Client: The target is a Roadblock/LC7 domain-containing protein from Comamonadaceae, with the sequence: MTTVEAFIYQLAAFPGVEGCALVDADTGMAWHHAGSMPDMEQIGEASIEFWRVHKRLSSHFRDFGNFNSSAHSFANRVIALFPCSREPALVLVCVATKGNIDWVRWGEKLAGLKHALALPRDQHLAGG

The starting nanobody, numbered sequentially along its chain, is: QVQLQESGGGLVQPGGSLRLSCAASGFTSSIRLMGWFRQAPGKEREFVAASLPSTGLTNYADSVKGRFTISTDNAKNTVYLQMNSLNSGDTAVYYCAALSTFRGKSREPEDYDYWGQGTQVTVSS

Predicted structure:
């Protein structure tokens, strides 16, 4: 289990969180997912469209500062999106209940994930 | 332009293993993603696996997770598909594919710009 994968499992294990997926916005494919939600991979991949809308419209909001997150509220659940890295373009998708969730501790874990993703990687394939 | 050539297909018994190779040539520096698709007779071409060259991150179809491994040899511009624990449902023509521009739907064959001619994999029942 990689360090990045371990963070996804930990983020998904918080009480009230039903699943997490780390989705590549360029390919539309989830690289990791975890949690009790049986279709978390498919939900995460579908949810990346919300991120693409923000990216497509971002010129209207350039004076607002950097985009931090979005939340999409349903009757019983929230889908929240958090950009985690730019290259690769990774977004963490979180599905959670509307109950009491320790978002402060969850956010600290998310910051750990972002830090792990920023660590250097070798580039060995000749295609760009 | 990019040209893709698959090799390594063949006949194998259930439970057996096979390794496919795909060599890329031409303007390979333009490639952003390489992957494998397969097509059984009478069925649509379906996603098998992909590898993102810049990071080494990989993704697999649910039907092959744990049995198939995609890998790359950057020096040879080659991607491999190691197929273990093969069963009759894996019988298909396997295609190597590559794209140079992301369209955001890389599980779909329509996202890919370049295709090999395919290599037949047959798992005898």
């Amino acid at each position: 289990m990689t360090t990045v994968e371990a963070f996804i499992y930990q983020l998904a294990a918080f009480p009230g969180v039903e699943g997490c997926a780390l989705v590549d916005a360029d390919t539309g494919m989830a690289w990791h997912h975890a949690g009790s939600m049986p279709d978390m991979e498919q939900i995460g991949e579908a949810s990346i469209e919300f991120w693409r809308v923000h990216k497509r419209l971002s010129s209207h909001f350039r004076d607002f500062g950097n985009f931090n997150s979005s939340a999409h509220s349903f009757a019983n659940r929230v889908i929240a999106l958090f950009p985690c890295s730019r290259e690769p373009a990774l977004v963490l998708v979180c599905v959670a209940t509307k109950g009491n969730i320790d978002w402060v501790r969850w956010g600290e874990k998310l910051a750990g994930l972002k830090h792990a993703l920023a660590l250097p990687r070798d580039q060995h394939l000749a295609g760009g | 332009q990019v040209q893709l050539q698959e090799s390594g297909g063949g006949l194998v018994q259930p439970g057996g293993s096979l390794r496919l190779s795909c060599a890329a040539s031409g303007f390979t520096s333009s490639i952003r993603l390489m992957g494998w698709f397969r097509q059984a007779p009478g069925k649509e071409r379906e996603f098998v696996a992909a590898s993102l060259p810049s990071t080494g991150l990989t993704n697999y179809a649910d039907s092959v997770k744990g049995r198939f491994t995609i890998s790359t040899d950057n020096a040879k511009n080659t991607v491999y598909l190691q197929m273990n624990s093969l069963n009759s449902g894996d019988t298909a023509v396997y295609y190597c594919a590559a794209l140079s521009t992301f369209r955001g739907k890389s599980r779909e064959p329509e996202d890919y710009d370049y295709w090999g001619q395919g290599t037949q994999v047959t798992v005898s029942s």

Consultant: All structures and effects here are computed predictions, with no laboratory measurement behind them.

Client: What does S29W, in the binder's CDR1, do?

Consultant: Predicted binding is unchanged. Neither Ser29 nor the much larger tryptophan keeps a steady hold on the target, so the added surface goes unused. The pose shifts and binder Arg32 gains a salt bridge to target Glu87, without net benefit. The starting design remains the incumbent, the best so far.

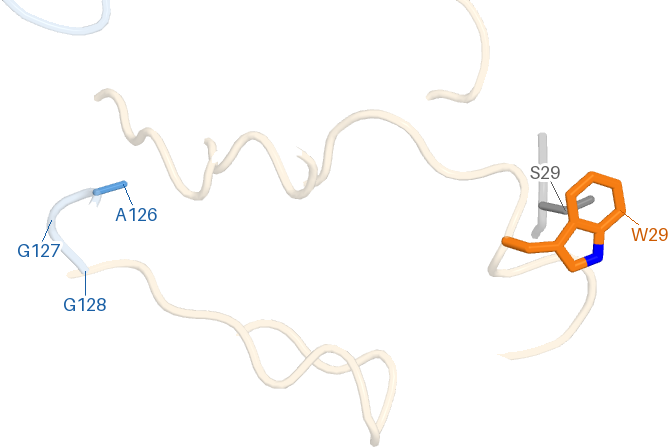
S29W near target Ala126, Gly127 and Gly128, with the old side chain gray, the new one orange and target residues blue, as in all the close-ups. Only one of the repeated predictions is pictured each time, with dashes for its possible hydrogen bonds; only those that persist from model to model count as bonds in the text.

Client: What about L57M, in CDR2?

Consultant: Computed binding goes up, and this candidate becomes the incumbent. Methionine rests against Trp31, on a target strand, just as leucine does, though the pose moves. Its flexible, unbranched chain may fit the indole ring more comfortably, but the contacts alone do not explain the gain.

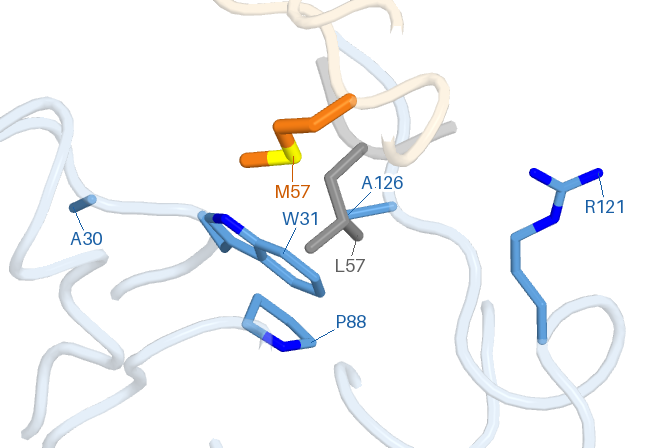
L57M with target Ala30, Trp31, Pro88, Arg121 and Ala126.

Client: How does F102L, in CDR3, fare?

Consultant: Predicted binding is sharply reduced. Phe102 lies against the target loop at Asp26 and Thr27, and with leucine the nanobody can no longer be placed reliably. Hydrophobicity alone seems insufficient here, perhaps because the loop needs a broad, flat ring. Phe102 stays.

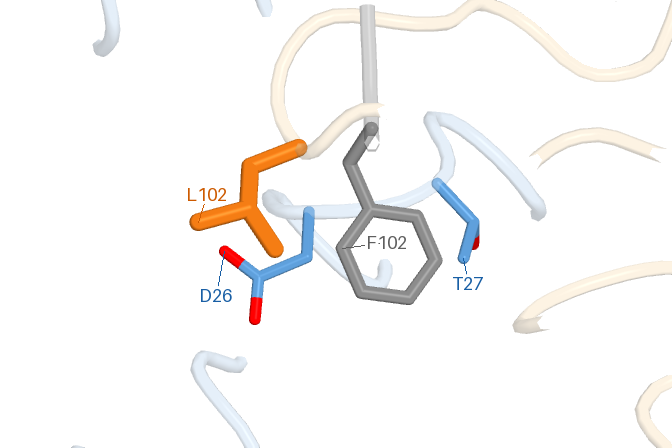
F102L with target Asp26 and Thr27.

Client: And F102K at the same position?

Consultant: That is expected to reduce affinity. Lysine still leans on target Asp26 but loses Thr27, and the pose shifts, bringing the backbone of binder Arg103 into a hydrogen bond with target Arg52. A positive charge beside an aspartate looks attractive, yet no salt bridge appears, and the thin chain probably covers the loop less well than the ring. The incumbent stands.

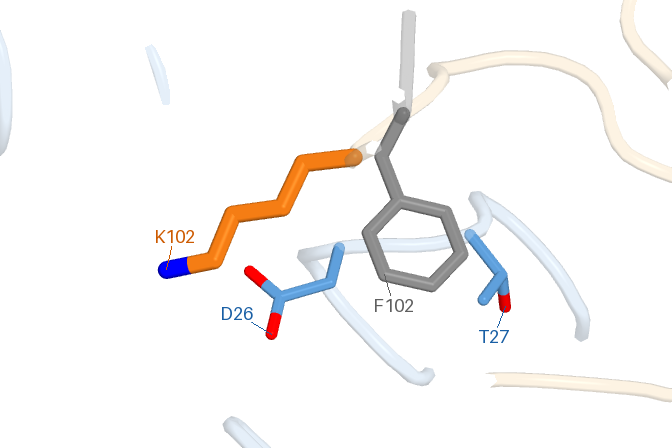
F102K with target Asp26 and Thr27.

Client: What happens with G104H, further along CDR3?

Consultant: Computed binding goes down steeply. The backbone of Gly104 hydrogen-bonds to Arg52 on a target helix. Histidine keeps that bond, presses against the arginine and hydrogen-bonds to the backbone of target Ala25 and Asp26, all in a shifted pose. The added contacts do not explain a loss; possibly CDR3 needs glycine's small size or backbone freedom to settle. The change is dropped.

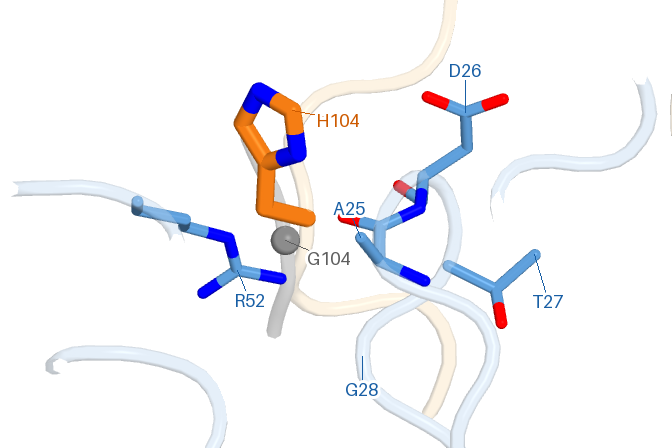
G104H with target Ala25, Asp26, Thr27, Gly28 and Arg52.

Client: What does F102H give?

Consultant: A large reduction in predicted binding. Where phenylalanine covers target Asp26 and Thr27, histidine leaves the complex with no dependable arrangement. Its ring is flat but smaller and more polar. Together with leucine and lysine, this suggests that the position needs size, flatness and nonpolar character at once, so Phe102 is kept.

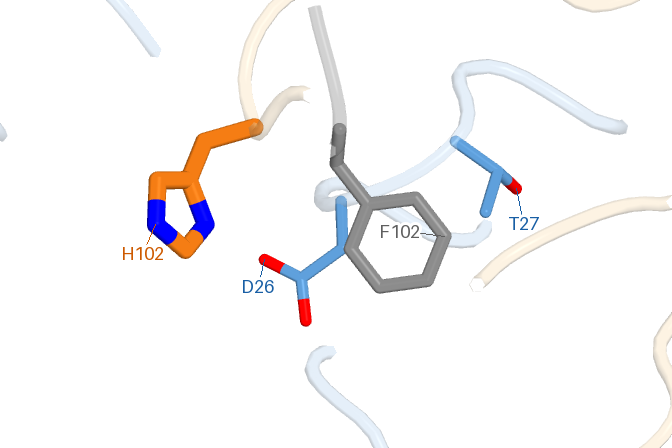
F102H with target Asp26 and Thr27.

Client: How about N59Y, in CDR2?

Consultant: Predicted binding is improved. Asn59 touches target Met29 and hydrogen-bonds to the backbone of Ala30. Tyrosine gives up that bond but spans Met29 and Trp31, also hydrogen-bonding to the latter. A ring with a polar tip plausibly suits these large hydrophobic side chains on the target strand. Tyr59 joins Met57 in the new incumbent.

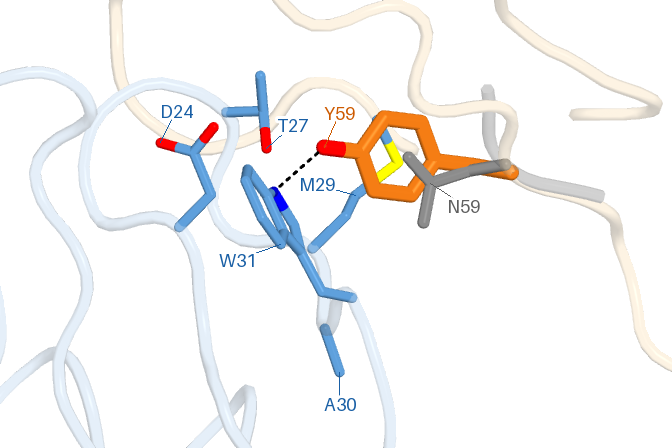
N59Y with target Asp24, Thr27, Met29, Ala30 and Trp31.

Client: What is the effect of L52R, also in CDR2?

Consultant: It is expected to enhance affinity greatly, and it is carried forward. Leu52 only grazes target Asp24, whereas the binder's new arginine lies along Asp24 and Asp26 and forms salt bridges with both and with Glu87.

The surroundings adjust too. Binder Leu33 meets target Thr27 and Met57 reaches Asp24 and Pro88, while target Trp31 loses its contact with Thr55 and its hydrogen bond with Tyr59. This acidic patch may well prefer a polar neighbor to leucine, though this candidate cannot tell us how much the charge itself contributes.

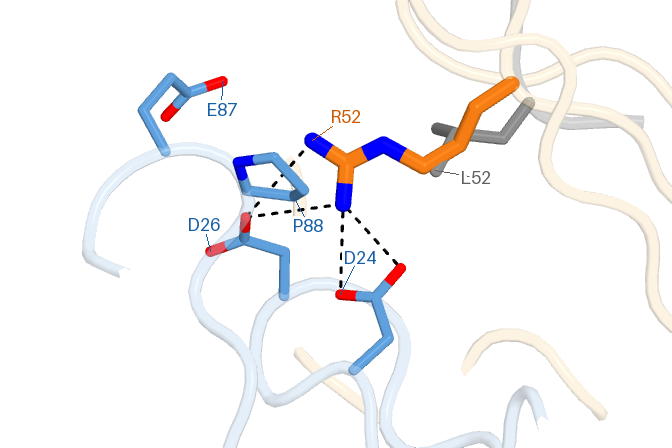
L52R with target Asp24, Asp26, Glu87 and Pro88.

Client: What if Y59N restores the original asparagine on this incumbent?

Consultant: Predicted binding is then greatly reduced. Tyr59 now hydrogen-bonds to target Asp24 and stretches across Asp24, Met29, Ala30 and Trp31; with asparagine, no trustworthy pose emerges. Since earlier designs tolerate asparagine, the arrangement around binder Arg52 appears to depend more heavily on the tyrosine, which stays.

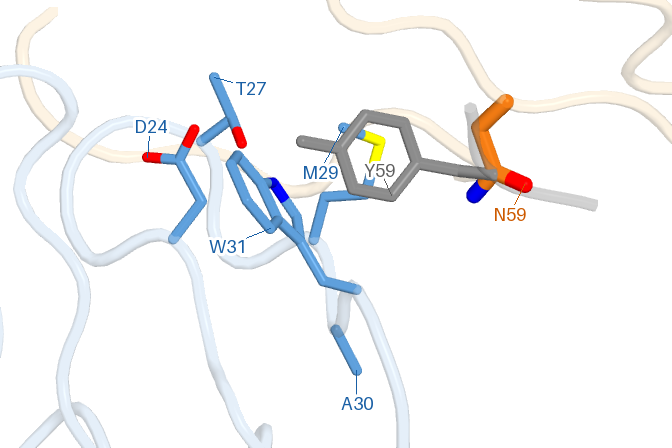
Y59N with target Asp24, Thr27, Met29, Ala30 and Trp31.

Client: What does S106A do in CDR3?

Consultant: Computed binding falls a long way. Ser106 nestles against target Thr27 and hydrogen-bonds to its backbone through both its own backbone and its hydroxyl. With alanine, the binder's placement becomes uncertain. Only the hydroxyl is removed, which suggests that this small group helps pin CDR3 to the target loop. Serine is retained.

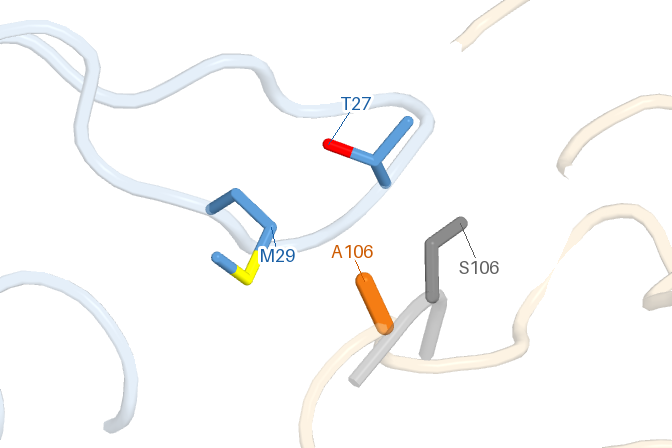
S106A with target Thr27 and Met29.

Client: And Y59F?

Consultant: Predicted binding is reduced, though less than with asparagine. Phenylalanine still covers target Asp24, Met29 and Ala30, but the hydrogen bond to Asp24 and the contact with Trp31 are gone. The ring seems to do part of the work and the hydroxyl the rest, so the incumbent keeps Tyr59.

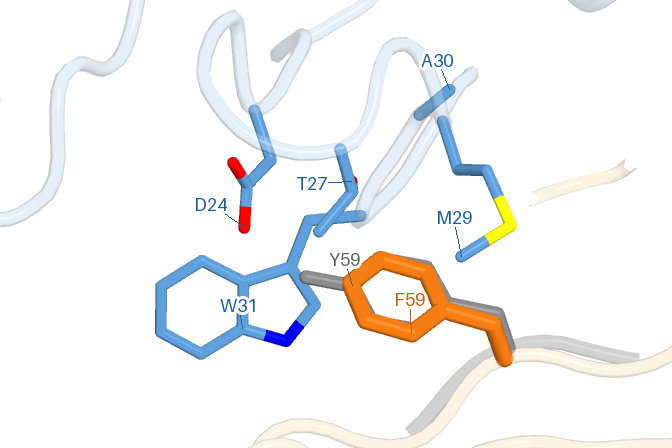
Y59F with target Asp24, Thr27, Met29, Ala30 and Trp31.

Client: How does A50G, in CDR2, compare?

Consultant: Computed binding stays about level. Ala50 only brushes target Met29, and glycine has no lasting contact, while binder Ser106 picks up a contact with that methionine. The methyl group apparently contributes little, and the incumbent is not replaced.

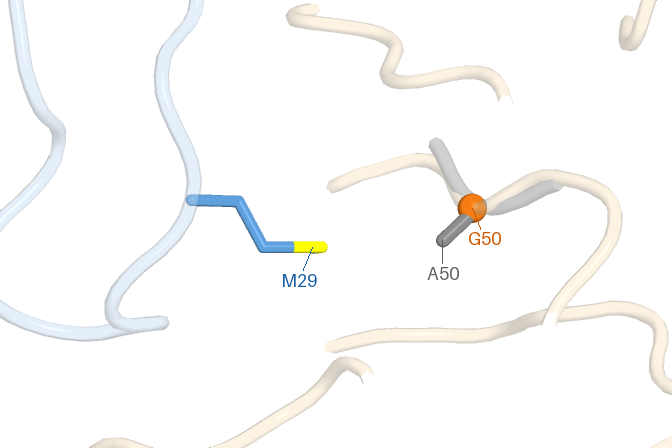
A50G with target Met29.

Client: What about F102K, now that the binder has Arg52 and Tyr59?

Consultant: Here it is expected to reduce affinity severely. Phenylalanine's contacts with target Asp26 and Thr27 vanish, and lysine finds no steady partner in the shifted pose. Binder Arg52 loses its salt bridge to Glu87, and Gly104 its backbone bond with Asp26.

New links form from binder Arg32, Thr55 and Ser106 to target Asp26, Arg121 and Met29 respectively, but they do not compensate. Phe102 seems to position the wider interface, and it stays.

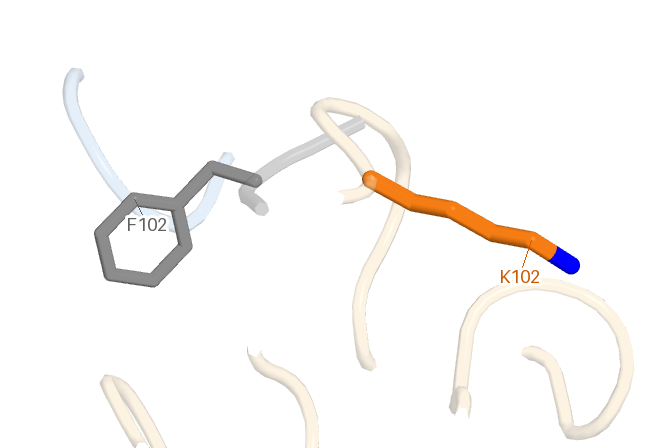
F102K with the old binder laid onto the new pose, where no target residue is close enough to be drawn.

Client: What comes of P53D, in CDR2?

Consultant: Predicted binding is essentially unchanged. Pro53 makes only glancing contact with target Leu125, and aspartate holds on to nothing. Binder Ser106 gains target Met29 while Thr55 leaves Pro88. The position looks peripheral, and the incumbent keeps its proline.

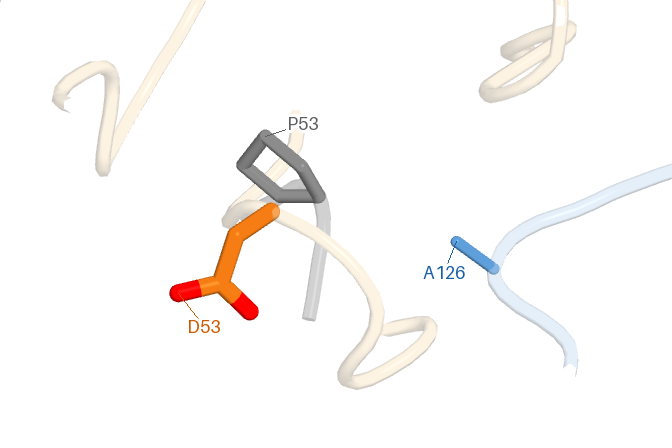
P53D with target Ala126.

Client: And G56L, in the same loop?

Consultant: No real effect on affinity is expected. Gly56 has no stable contact, whereas leucine lies along target Gln123, His124, Leu125 and Ala126 and forms a backbone hydrogen bond with Gln123. Binder Met57 gains target Leu90, and Thr55 loses Pro88. The new contacts are with a loop near the target's C-terminus, which may be too mobile to reward them. The change is not adopted.

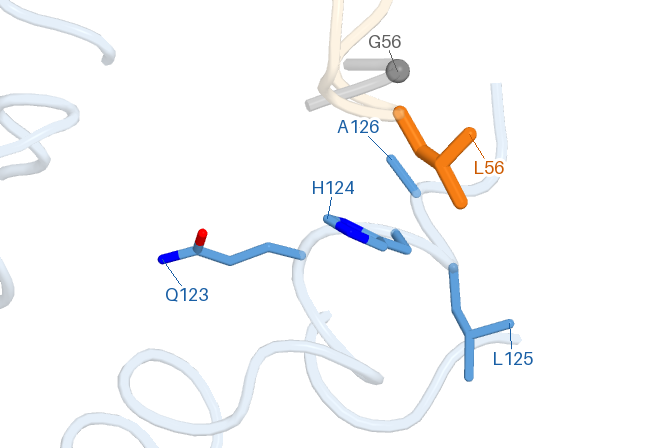
G56L with target Gln123, His124, Leu125 and Ala126.

Client: What does R32N, in CDR1, do?

Consultant: Computed binding holds steady. Arg32 forms a salt bridge with target Glu87, and asparagine makes no consistent contact. That bridge seems dispensable, perhaps because charge pairs exposed to water gain little, or because binder Arg52 also pairs with Glu87. The incumbent remains.

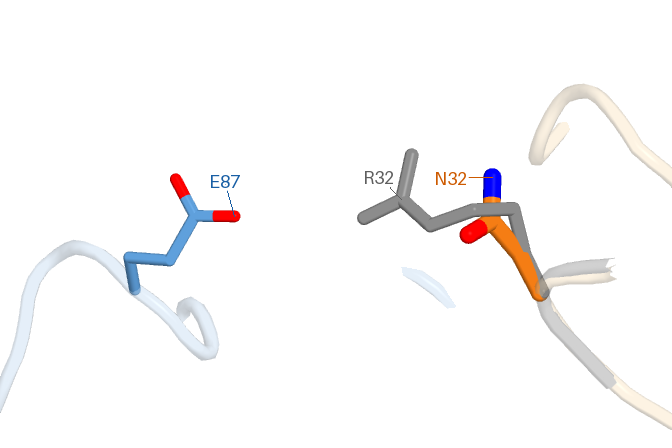
R32N with target Glu87.

Client: How does R52D, on the binder, turn out?

Consultant: Predicted binding is about unchanged, despite the reversed charge. Arginine's salt bridges to target Asp24, Asp26 and Glu87 disappear, and aspartate sits near the like-charged Asp24. The pose shifts: binder Thr55 regains its contact with target Trp31 and Tyr59 its hydrogen bond there, while Leu33 leaves Thr27 and Met57 leaves Asp24 and Pro88.

The salt bridges therefore cannot be the whole explanation for the gain over leucine. Removing a hydrophobic group from an acidic patch may matter more, or the other pose may compensate; the contacts do not settle it. Arg52 stays.

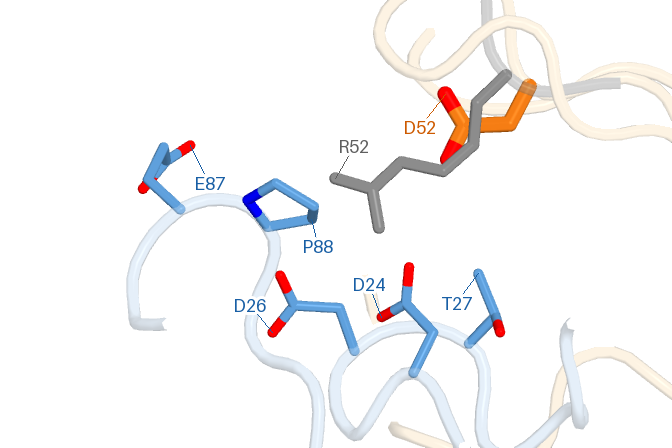
R52D with target Asp24, Asp26, Thr27, Glu87 and Pro88.

Client: Which design is best overall?

Consultant: The incumbent carrying L57M, N59Y and L52R. Its predicted binding is greatly improved over the start, and its interface is modelled with confidence. Its sequence is: QVQLQESGGGLVQPGGSLRLSCAASGFTSSIRLMGWFRQAPGKEREFVAASRPSTGMTYYADSVKGRFTISTDNAKNTVYLQMNSLNSGDTAVYYCAALSTFRGKSREPEDYDYWGQGTQVTVSS

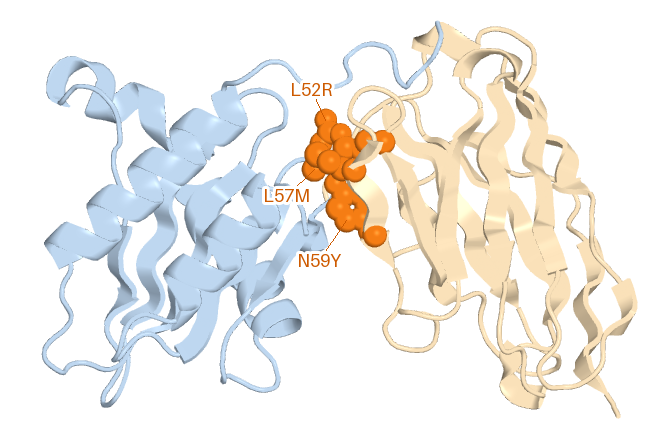
The whole final complex, with the target pale blue, the binder pale orange and the side chains that differ from the start as orange spheres.

Client: So what does this target want from a binder?

Consultant: The predictions favor a close fit along the target stretch from Asp24 to Trp31. At its Asp26 and Thr27 loop, they favor the binder's Phe102 as a broad nonpolar ring, Gly104 with no side chain, and Ser106 with its hydroxyl. Over the neighboring strand residues, they favor tyrosine at binder position 59, for both ring and hydroxyl, and methionine over leucine at 57.

At binder position 52, facing the acidic patch, arginine is favored over leucine, but aspartate does about as well, so positive charge is not shown to be essential. Binder Phe47 and Arg107 also touch target Met29, and Arg107 pairs with Glu41 and Glu45, although no candidate tests their importance.

The predictions argue against leucine, lysine or histidine at binder position 102, histidine's bulk at 104, and removing the hydroxyl at 59 or 106. The changes tried at 29, 32, 50, 53 and 56 make little difference. Extra contacts and salt bridges do not guarantee better predicted binding, so the fit at the central loop and strand comes first.